Biochemist: How does an antibody grip a mostly helical surface where acidic side chains sit among exposed aromatic and aliphatic ones? That is the problem posed by this DUF433 domain-containing protein from Thermoleophilia.

The target sequence is MGRASRTFSARFAGDVVERLEARTDNKSALAERYVDEGMRMDDHPGITFRDGPAGRRAALAVGPDVWEVVSVLKSGEDSGAAAITGTAEYLQLDASQVRAAVGYYAVFQDEIDNWISRNRQEAEAAEAAWRREQALLS

The starting antibody Fv is VH: QVQLQQPGAELVKPGASVKLSCKASGYIFDLNIIHWVKQRPGRGLEWIGRIYPRNGITKYNEKFKSKATLTVDKPSSTAYMQLSSLTSEDSAVYYCARQNFLDHYLSGYWGQGTTLTVSS VL: QAVVTQESALTTSPGETVTLTCRSSTGAVKDSNGPNWVQEKPDHLFTGLIGGGNKRFPGVPARFSGSLIGDKAALTITGAQTEDEAIYFCALRYKFAYVFGGGTKLTVL

Predicted starting complex, target first:
Amino acid sequence: MGRASRTFSARFAGDVVERLEARTDNKSALAERYVDEGMRMDDHPGITFRDGPAGRRAALAVGPDVWEVVSVLKSGEDSGAAAITGTAEYLQLDASQVRAAVGYYAVFQDEIDNWISRNRQEAEAAEAAWRREQALLS
Amino acid sequence: QVQLQQPGAELVKPGASVKLSCKASGYIFDLNIIHWVKQRPGRGLEWIGRIYPRNGITKYNEKFKSKATLTVDKPSSTAYMQLSSLTSEDSAVYYCARQNFLDHYLSGYWGQGTTLTVSS
Amino acid sequence: QAVVTQESALTTSPGETVTLTCRSSTGAVKDSNGPNWVQEKPDHLFTGLIGGGNKRFPGVPARFSGSLIGDKAALTITGAQTEDEAIYFCALRYKFAYVFGGGTKLTVL
């Protein structure tokens, strides 16, 4: 898809429109999110999307976020099946759940890499702020 | 100025259980793994296990799998280790230490340790 | 089960460079073992020095450095000071579990 938006028109049942309107003041944005995430979940069984303080992110339907799974897998020295089983053991997941996260990452690498980077930056900033507080109070 | 606060001592009887606490401050509790370590004189340090507070996932040293249970209370930023069926072999100093989830090593911040004495 | 081996004791003098080592029973120590170095001072005061083999924690003096030397992890103290007299533990990671060495007692005379 190109970066520019394009008009898409569809007719929905009135009760669906009412439920959508009850959820948001921005129907176009929410409808697009529902459609995009719906297609992603169809393409990637076992993946869902969740809201949180840092934003909406891809997650295992049962288990941690995709970025958490990927970060563990990247941190290990193992490859192939051993990397999957090691990650599954670390996070108390089935191997199939780790494979689902890997399959999602293969398509949406930038999204997940950005999540890992943002979480690293947040952790560093919080620790730095704490150190500045301790220096002031000493 | 300690990021991990532990009670100094606990005295318990054989056969009982105890719940040791580790109260965290100064970082994002949910994003940091808490490790537990046992120290006995002449025996060095033994890694007991760890817990990831965000989702409660644990890993245990097989030696301690039936002895220790790790939990967290996120609202109070406190990690707990319950030790069951206490014997004199459980008399030791127990430390908590943190690891940022994205760092793949223990951090420099350790609790000051709780001295557990199991006495008849 | 892996065994992590350290020198039981080393003696050095103020200003000298001393190197402590950490060996794995499973073979050469690798980056994936994530060597950690922890200092214990009297009355059970533990302070982490080095993580991931070579990453010095905030507030740790620059004289402490970590590396891999041959088959071993190493902690080097360049210009040892009397306050460095302590017990130094190495921890190696095996499939996300840690095994500690027996500790090295460093005497600075």
């Amino acid at each position: 898809m190109g970066r520019a938006s394009r008009t898409f028109s569809a007719r929905f049942a009135g009760d669906v429109v009412e439920r959508l309107e009850a959820r948001t003041d921005n129907k176009s944005a929410l409808a697009e999110r529902y459609v995009d995430e719906g297609m992603r979940m169809d393409d990637h069984p076992g993946i869902t999307f969740r809201d949180g303080p840092a934003g909406r992110r891809a997650a295992l339907a049962v288990g941690p976020d995709v970025w958490e799974v990927v970060s563990v897998l990247k941190s290990g020295e193992d490859s192939g099946a051993a990397a999957i089983t090691g990650t599954a053991e670390y996070l108390q997941l089935d191997a199939s759940q780790v494979r689902a996260a890997v399959g999602y990452y293969a398509v949406f690498q930038d999204e997940i890499d950005n999540w890992i980077s943002r979480n690293r930056q947040e952790a560093e900033a919080a620790e730095a702020a704490w150190r500045r507080e301790q220096a002031l109070l000493s | 100025q300690v990021q991990l606060q532990q009670p100094g001592a606990e005295l318990v009887k054989p056969g009982a259980s105890v719940k040791l606490s580790c109260k965290a401050s100064g970082y994002i509790f949910d994003l940091n793994i808490i490790h537990w370590v046992k120290q006995r004189p002449g025996r060095g340090l033994e890694w007991i296990g760890r817990i990831y507070p965000r989702n409660g996932i644990t890993k245990y040293n097989e030696k301690f799998k039936s002895k220790a249970t790790l939990t967290v209370d996120k609202p109070s930023s406190t990690a707990y280790m319950q030790l069951s069926s206490l014997t004199s072999e459980d008399s030791a100093v127990y430390y908590c230490a943190r690891q940022n989830f994205l760092d793949h090593y223990l951090s420099g911040y350790w609790g000051q340790g709780t001295t557990l004495t199991v006495s008849s | 089960q892996a065994v992590v081996t350290q020198e039981s004791a080393l003696t050095t003098s103020p200003g000298e460079t001393v190197t402590l080592t950490c060996r794995s029973s499973t073979g050469a120590v690798k980056d994936s073992n994530g060597p950690n170095w922890v200092q214990e001072k009297p009355d059970h005061l533990f302070t982490g020095l080095i993580g991931g083999g070579n990453k010095r924690f905030p507030g740790v003096p620059a004289r402490f450095s970590g590396s891999l030397i041959g088959d071993k992890a190493a902690l080097t103290i360049t210009g040892a000071q009397t306050e460095d007299e302590a017990i130094y533990f190495c921890a190696l990671r095996y499939k996300f579990a840690y095994v500690f060495g027996g500790g090295t007692k460093l005497t600075v005379l």

Structural biologist: It has to accommodate charges while covering the greasy patches between them. All structures and binding effects here are model predictions, and experiments could disagree. Numbering runs sequentially along each chain. Antibody residues carry HC or LC, for heavy or light chain, and unlabelled residues belong to the target.

Biochemist: What does HC R50H do in CDR-H2?

Structural biologist: It is expected to help greatly, and it becomes the current lead. HC Arg50 rests against Tyr90 and hydrogen-bonds to its backbone; the histidine also packs and hydrogen-bonds there. LC Arg93 gains a bond to the Ser75 backbone and LC Phe96 meets Gly76, while HC Lys59 loses its salt bridge to Glu89. The compact ring may let both chains settle better.

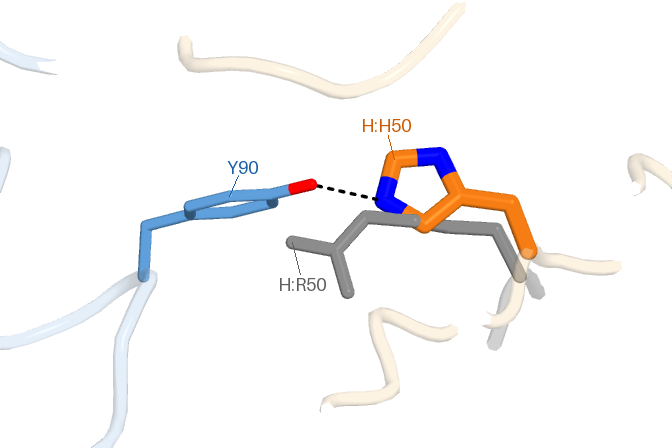
HC R50H beside Tyr90, with the old side chain gray, the new one orange and target residues blue. Here and below, any dashes link polar atoms that lie close in one sampled model; the text goes by what most predictions agree on, which may be fewer bonds.

Biochemist: And HC H50R with HC I57A and HC H104K?

Structural biologist: That combination is expected to hurt. HC Arg50 regains its earlier contacts, HC Ala57 still touches Leu91 and Gln92, and HC Lys104 lies against Ser75 as the histidine does. The previous round makes the arginine a suspect, but the other substitutions could contribute.

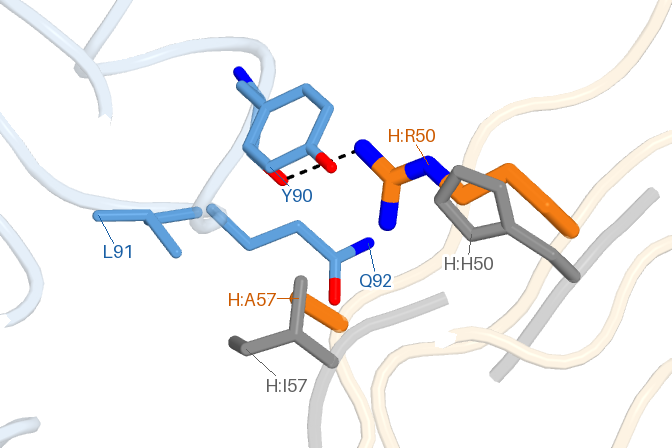
HC I57A and HC H50R with Tyr90, Leu91 and Gln92.

Biochemist: What about LC S32R, in CDR-L1?

Structural biologist: Little change is expected, so the current lead stays. Both side chains lie against Glu77. Arginine adds a hydrogen bond to the Gly76 backbone, but forms no salt bridge with the glutamate.

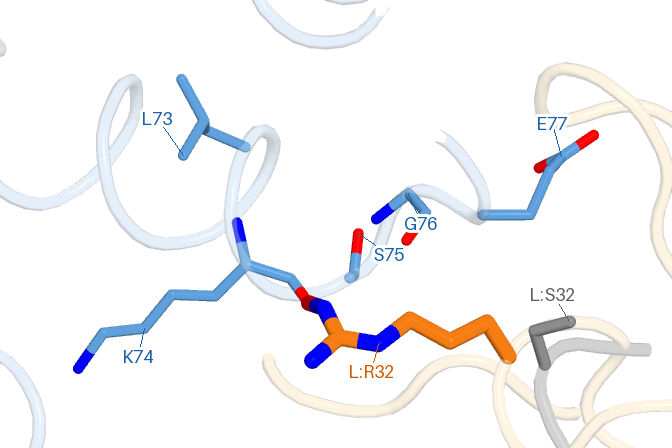
LC S32R near Ser75, Gly76 and Glu77.

Biochemist: How does HC Y52N fare?

Structural biologist: It is expected to hurt. HC Tyr52 in CDR-H2 both packs against Glu68 and hydrogen-bonds to it, whereas asparagine makes no lasting contact. It is probably too short to replace the ring and hydroxyl.

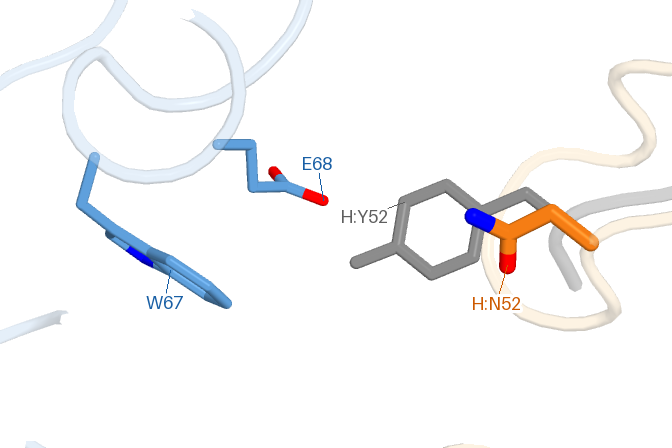
HC Y52N with Trp67 and Glu68.

Biochemist: What happens with LC R93N, in CDR-L3?

Structural biologist: This substitution is expected to hurt too. The arginine's bond to the Ser75 backbone disappears, and asparagine finds no stable partner. HC His50 also loses its bond to Tyr90, and LC Phe96 leaves Gly76, so the cost may come from a wider disturbance.

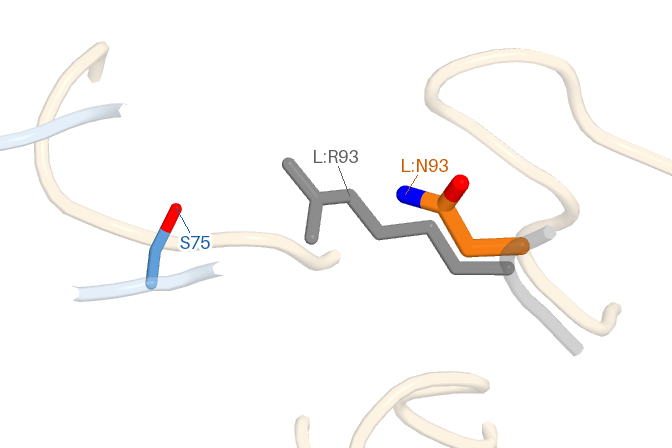
LC R93N beside Ser75.

Biochemist: Suppose HC I28M, HC L31N and HC N100R come together?

Structural biologist: The set is expected to hurt. In CDR-H1, HC Ile28 packs against Glu122 and Ala126, while methionine only grazes Ala126. HC position 31 makes only glancing contact either way. In CDR-H3, HC Arg100 trades a light touch on Ala123 for a salt bridge with Glu127. Lost packing may outweigh the new charge pair, though the effects cannot be separated.

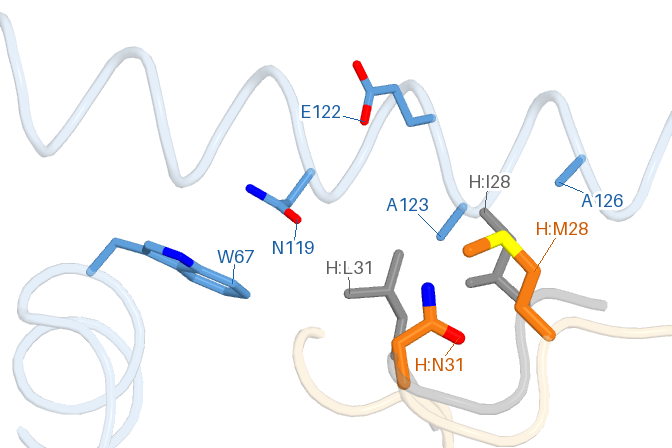
HC I28M and HC L31N near Trp67, Glu122, Ala123 and Ala126.

Biochemist: What does HC F101K do in CDR-H3?

Structural biologist: It is expected to hurt badly, leaving no reliably modelled complex. HC Phe101 nestles against Trp67, Glu68 and Val72. Despite the glutamate, this patch seems to need a hydrophobic ring, and burying a charge there is probably costly.

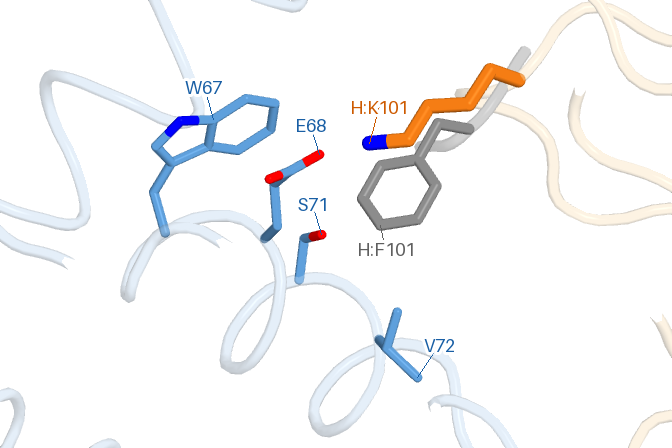
HC F101K with Trp67, Glu68, Ser71 and Val72.

Biochemist: And HC T58R, HC L102I and LC F96L?

Structural biologist: Together they are expected to hurt a great deal. HC position 58 loses its backbone bond to Gln92. HC Ile102 keeps the leucine's packing on Trp67, Asn119 and Arg120 and adds Ile116, but loses the backbone bond to Arg120. LC Leu96 retains Tyr90 while giving up the phenylalanine's contacts with Val72 and Gly76. Any of these losses could matter.

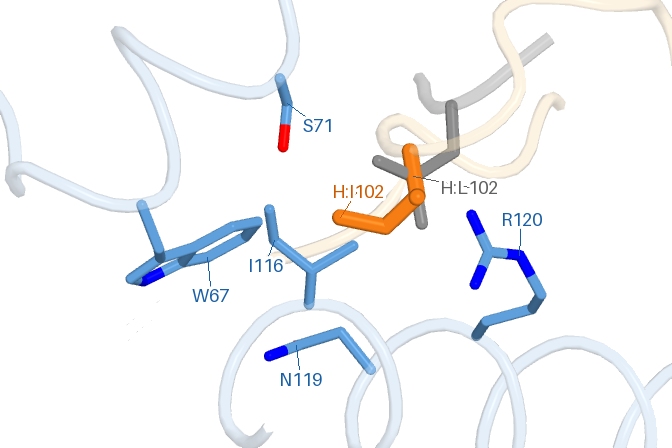
HC L102I among Trp67, Ile116, Asn119 and Arg120.

Biochemist: How about HC L31F?

Structural biologist: It is expected to hurt. Leucine brushes Trp67, Asn119 and Ala123, while phenylalanine packs more firmly on Trp67 alone. The contacts do not explain the setback.

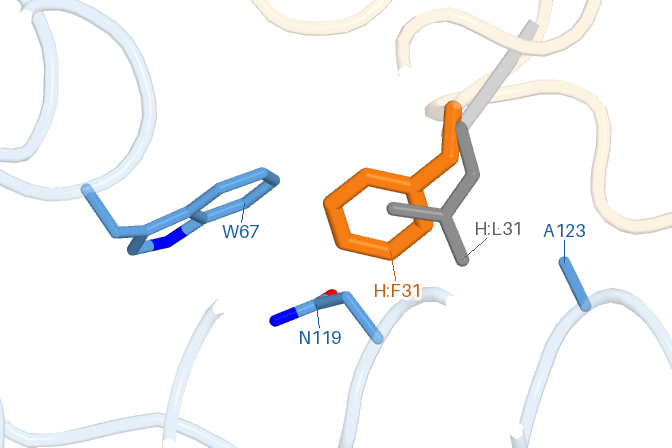
HC L31F near Trp67, Asn119 and Ala123.

Biochemist: What comes of LC S32T?

Structural biologist: It is expected to make little difference, and is not kept. Threonine rests against Glu77 just as serine does, its extra methyl finding no new partner.

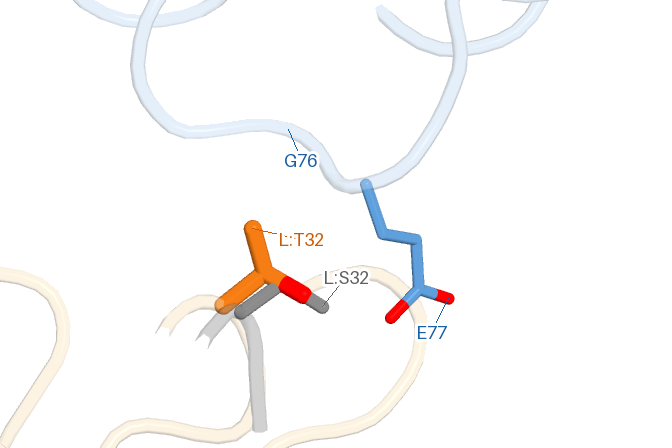
LC S32T beside Gly76 and Glu77.

Biochemist: Take HC L31V, HC I33D and HC F101E. What happens?

Structural biologist: They are expected to hurt severely, and the complex can no longer be placed with confidence. HC Leu31 and HC Ile33 make only light contacts, the latter with Tyr90, whereas HC Phe101 is well packed. A glutamate there would face Glu68 and hydrophobic neighbours. That fits the lysine result, although this round does not isolate it.

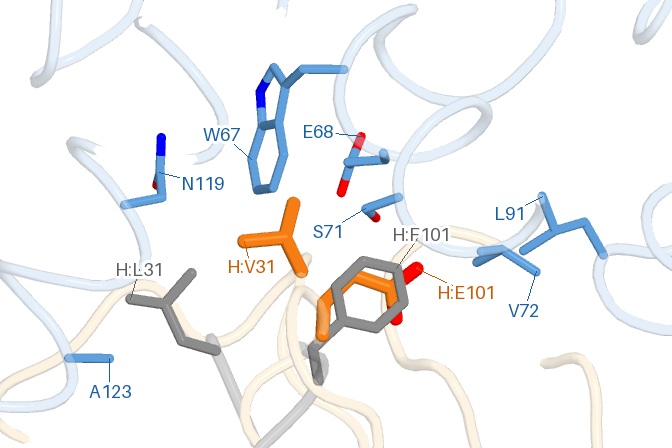
HC F101E and HC L31V with Trp67, Glu68, Val72 and Ala123.

Biochemist: What about HC N55R, HC N100F and LC S32R?

Structural biologist: This trio is expected to help, and all of it enters the current lead. HC Asn55 in CDR-H2 only skims Pro64 and Glu68; arginine packs on Pro64 and forms salt bridges with Asp65 and Glu68, despite approaching the like-charged Arg57. HC Phe100 packs against Arg120 and Ala123, where asparagine hardly touches. LC Arg32 again bonds to the Gly76 backbone. Since that substitution is neutral alone, the gain probably comes from one or both HC substitutions.

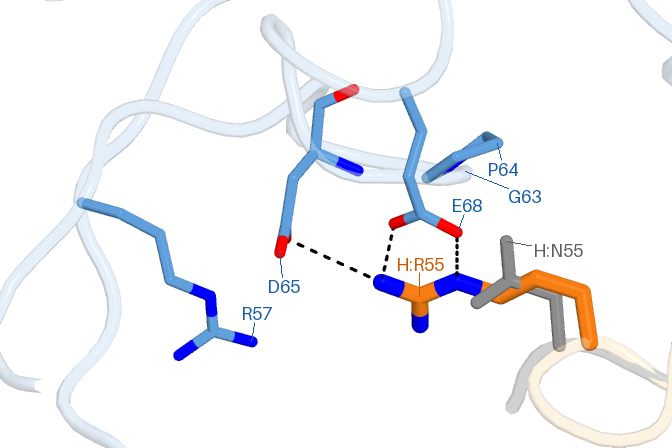
HC N55R with Arg57, Pro64, Asp65 and Glu68.

Biochemist: What does HC R54H do next door?

Structural biologist: It is expected to hurt. HC Arg54 also forms salt bridges with Asp65 and Glu68, while the shorter, mostly neutral histidine just brushes Glu68. Those charge pairs appear to be worth more than any repulsion from Arg57.

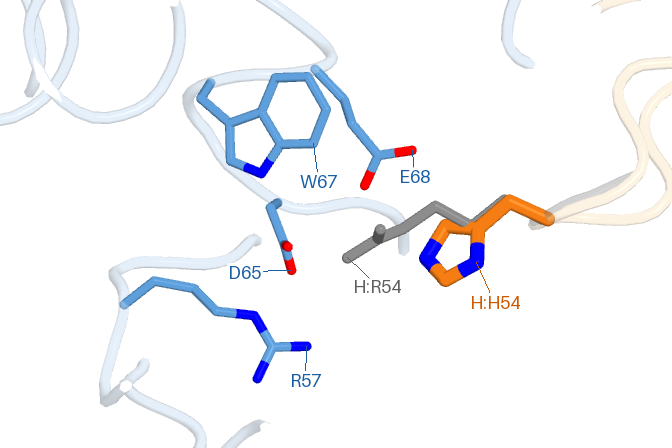
HC R54H near Arg57, Asp65 and Glu68.

Biochemist: And HC G26M, in CDR-H1?

Structural biologist: No real change is expected, so glycine stays. It skims Ala126, Glu127 and Trp130, and methionine skims only Trp130. The added side chain apparently finds nothing to fill.

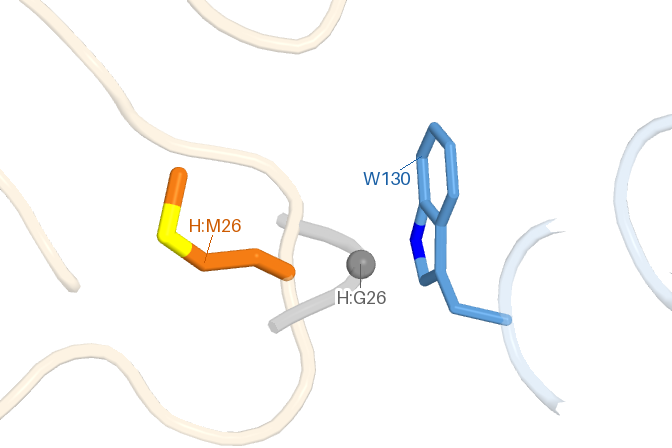
HC G26M beside Trp130.

Biochemist: How does LC R93H compare?

Structural biologist: It is expected neither to help nor to hurt, and the current lead stands. Histidine loses the bond to the Ser75 backbone and lightly touches Ser75 and Glu77. That bond therefore looks dispensable here, and its loss alone may not explain the asparagine result.

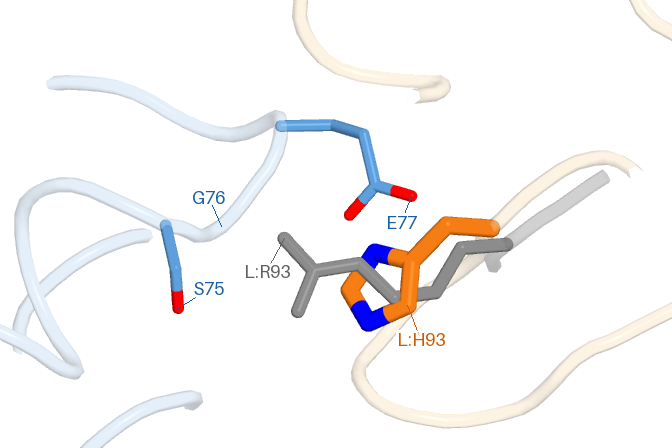
LC R93H with Ser75, Gly76 and Glu77.

Biochemist: Which design comes out best overall?

Structural biologist: The one carrying HC R50H, HC N55R, HC N100F and LC S32R. It is predicted to be far better than the start, with a confidently modelled interface.

Its sequence is VH: QVQLQQPGAELVKPGASVKLSCKASGYIFDLNIIHWVKQRPGRGLEWIGHIYPRRGITKYNEKFKSKATLTVDKPSSTAYMQLSSLTSEDSAVYYCARQFFLDHYLSGYWGQGTTLTVSS VL: QAVVTQESALTTSPGETVTLTCRSSTGAVKDRNGPNWVQEKPDHLFTGLIGGGNKRFPGVPARFSGSLIGDKAALTITGAQTEDEAIYFCALRYKFAYVFGGGTKLTVL

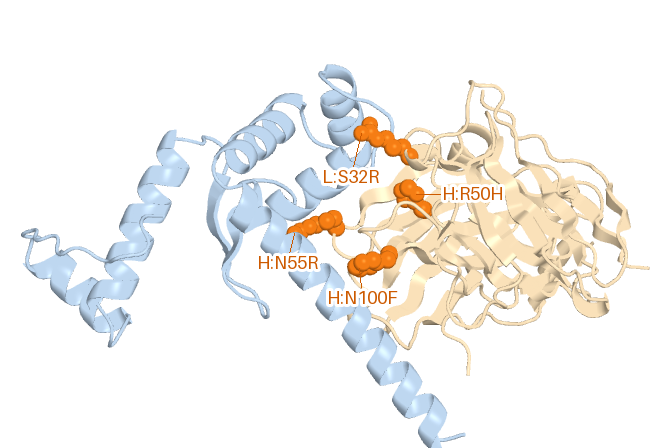
The final complex, with the target pale blue, the binder pale orange and side chains that differ from the start as orange spheres.

Biochemist: So what does this target want from a binder?

Structural biologist: The predictions favor a hydrophobic CDR-H3 with polar partners alongside. HC Phe101 against Trp67 and Val72 has the clearest support. HC Phe100, HC Leu102, HC Ile28 and LC Phe96 extend the packing, though their evidence comes from combined substitutions. Tyr90 is better served by histidine than arginine at HC position 50. Around Asp65 and Glu68, the models favor long, positive side chains, HC Arg54 and probably HC Arg55, plus the ring and hydroxyl of HC Tyr52.

HC position 26 and LC position 32 tolerate the replacements tried, and LC position 93 accepts arginine or histidine. The predictions argue against charge at HC position 101, shorter side chains facing Glu68, phenylalanine at HC position 31 and asparagine at LC position 93.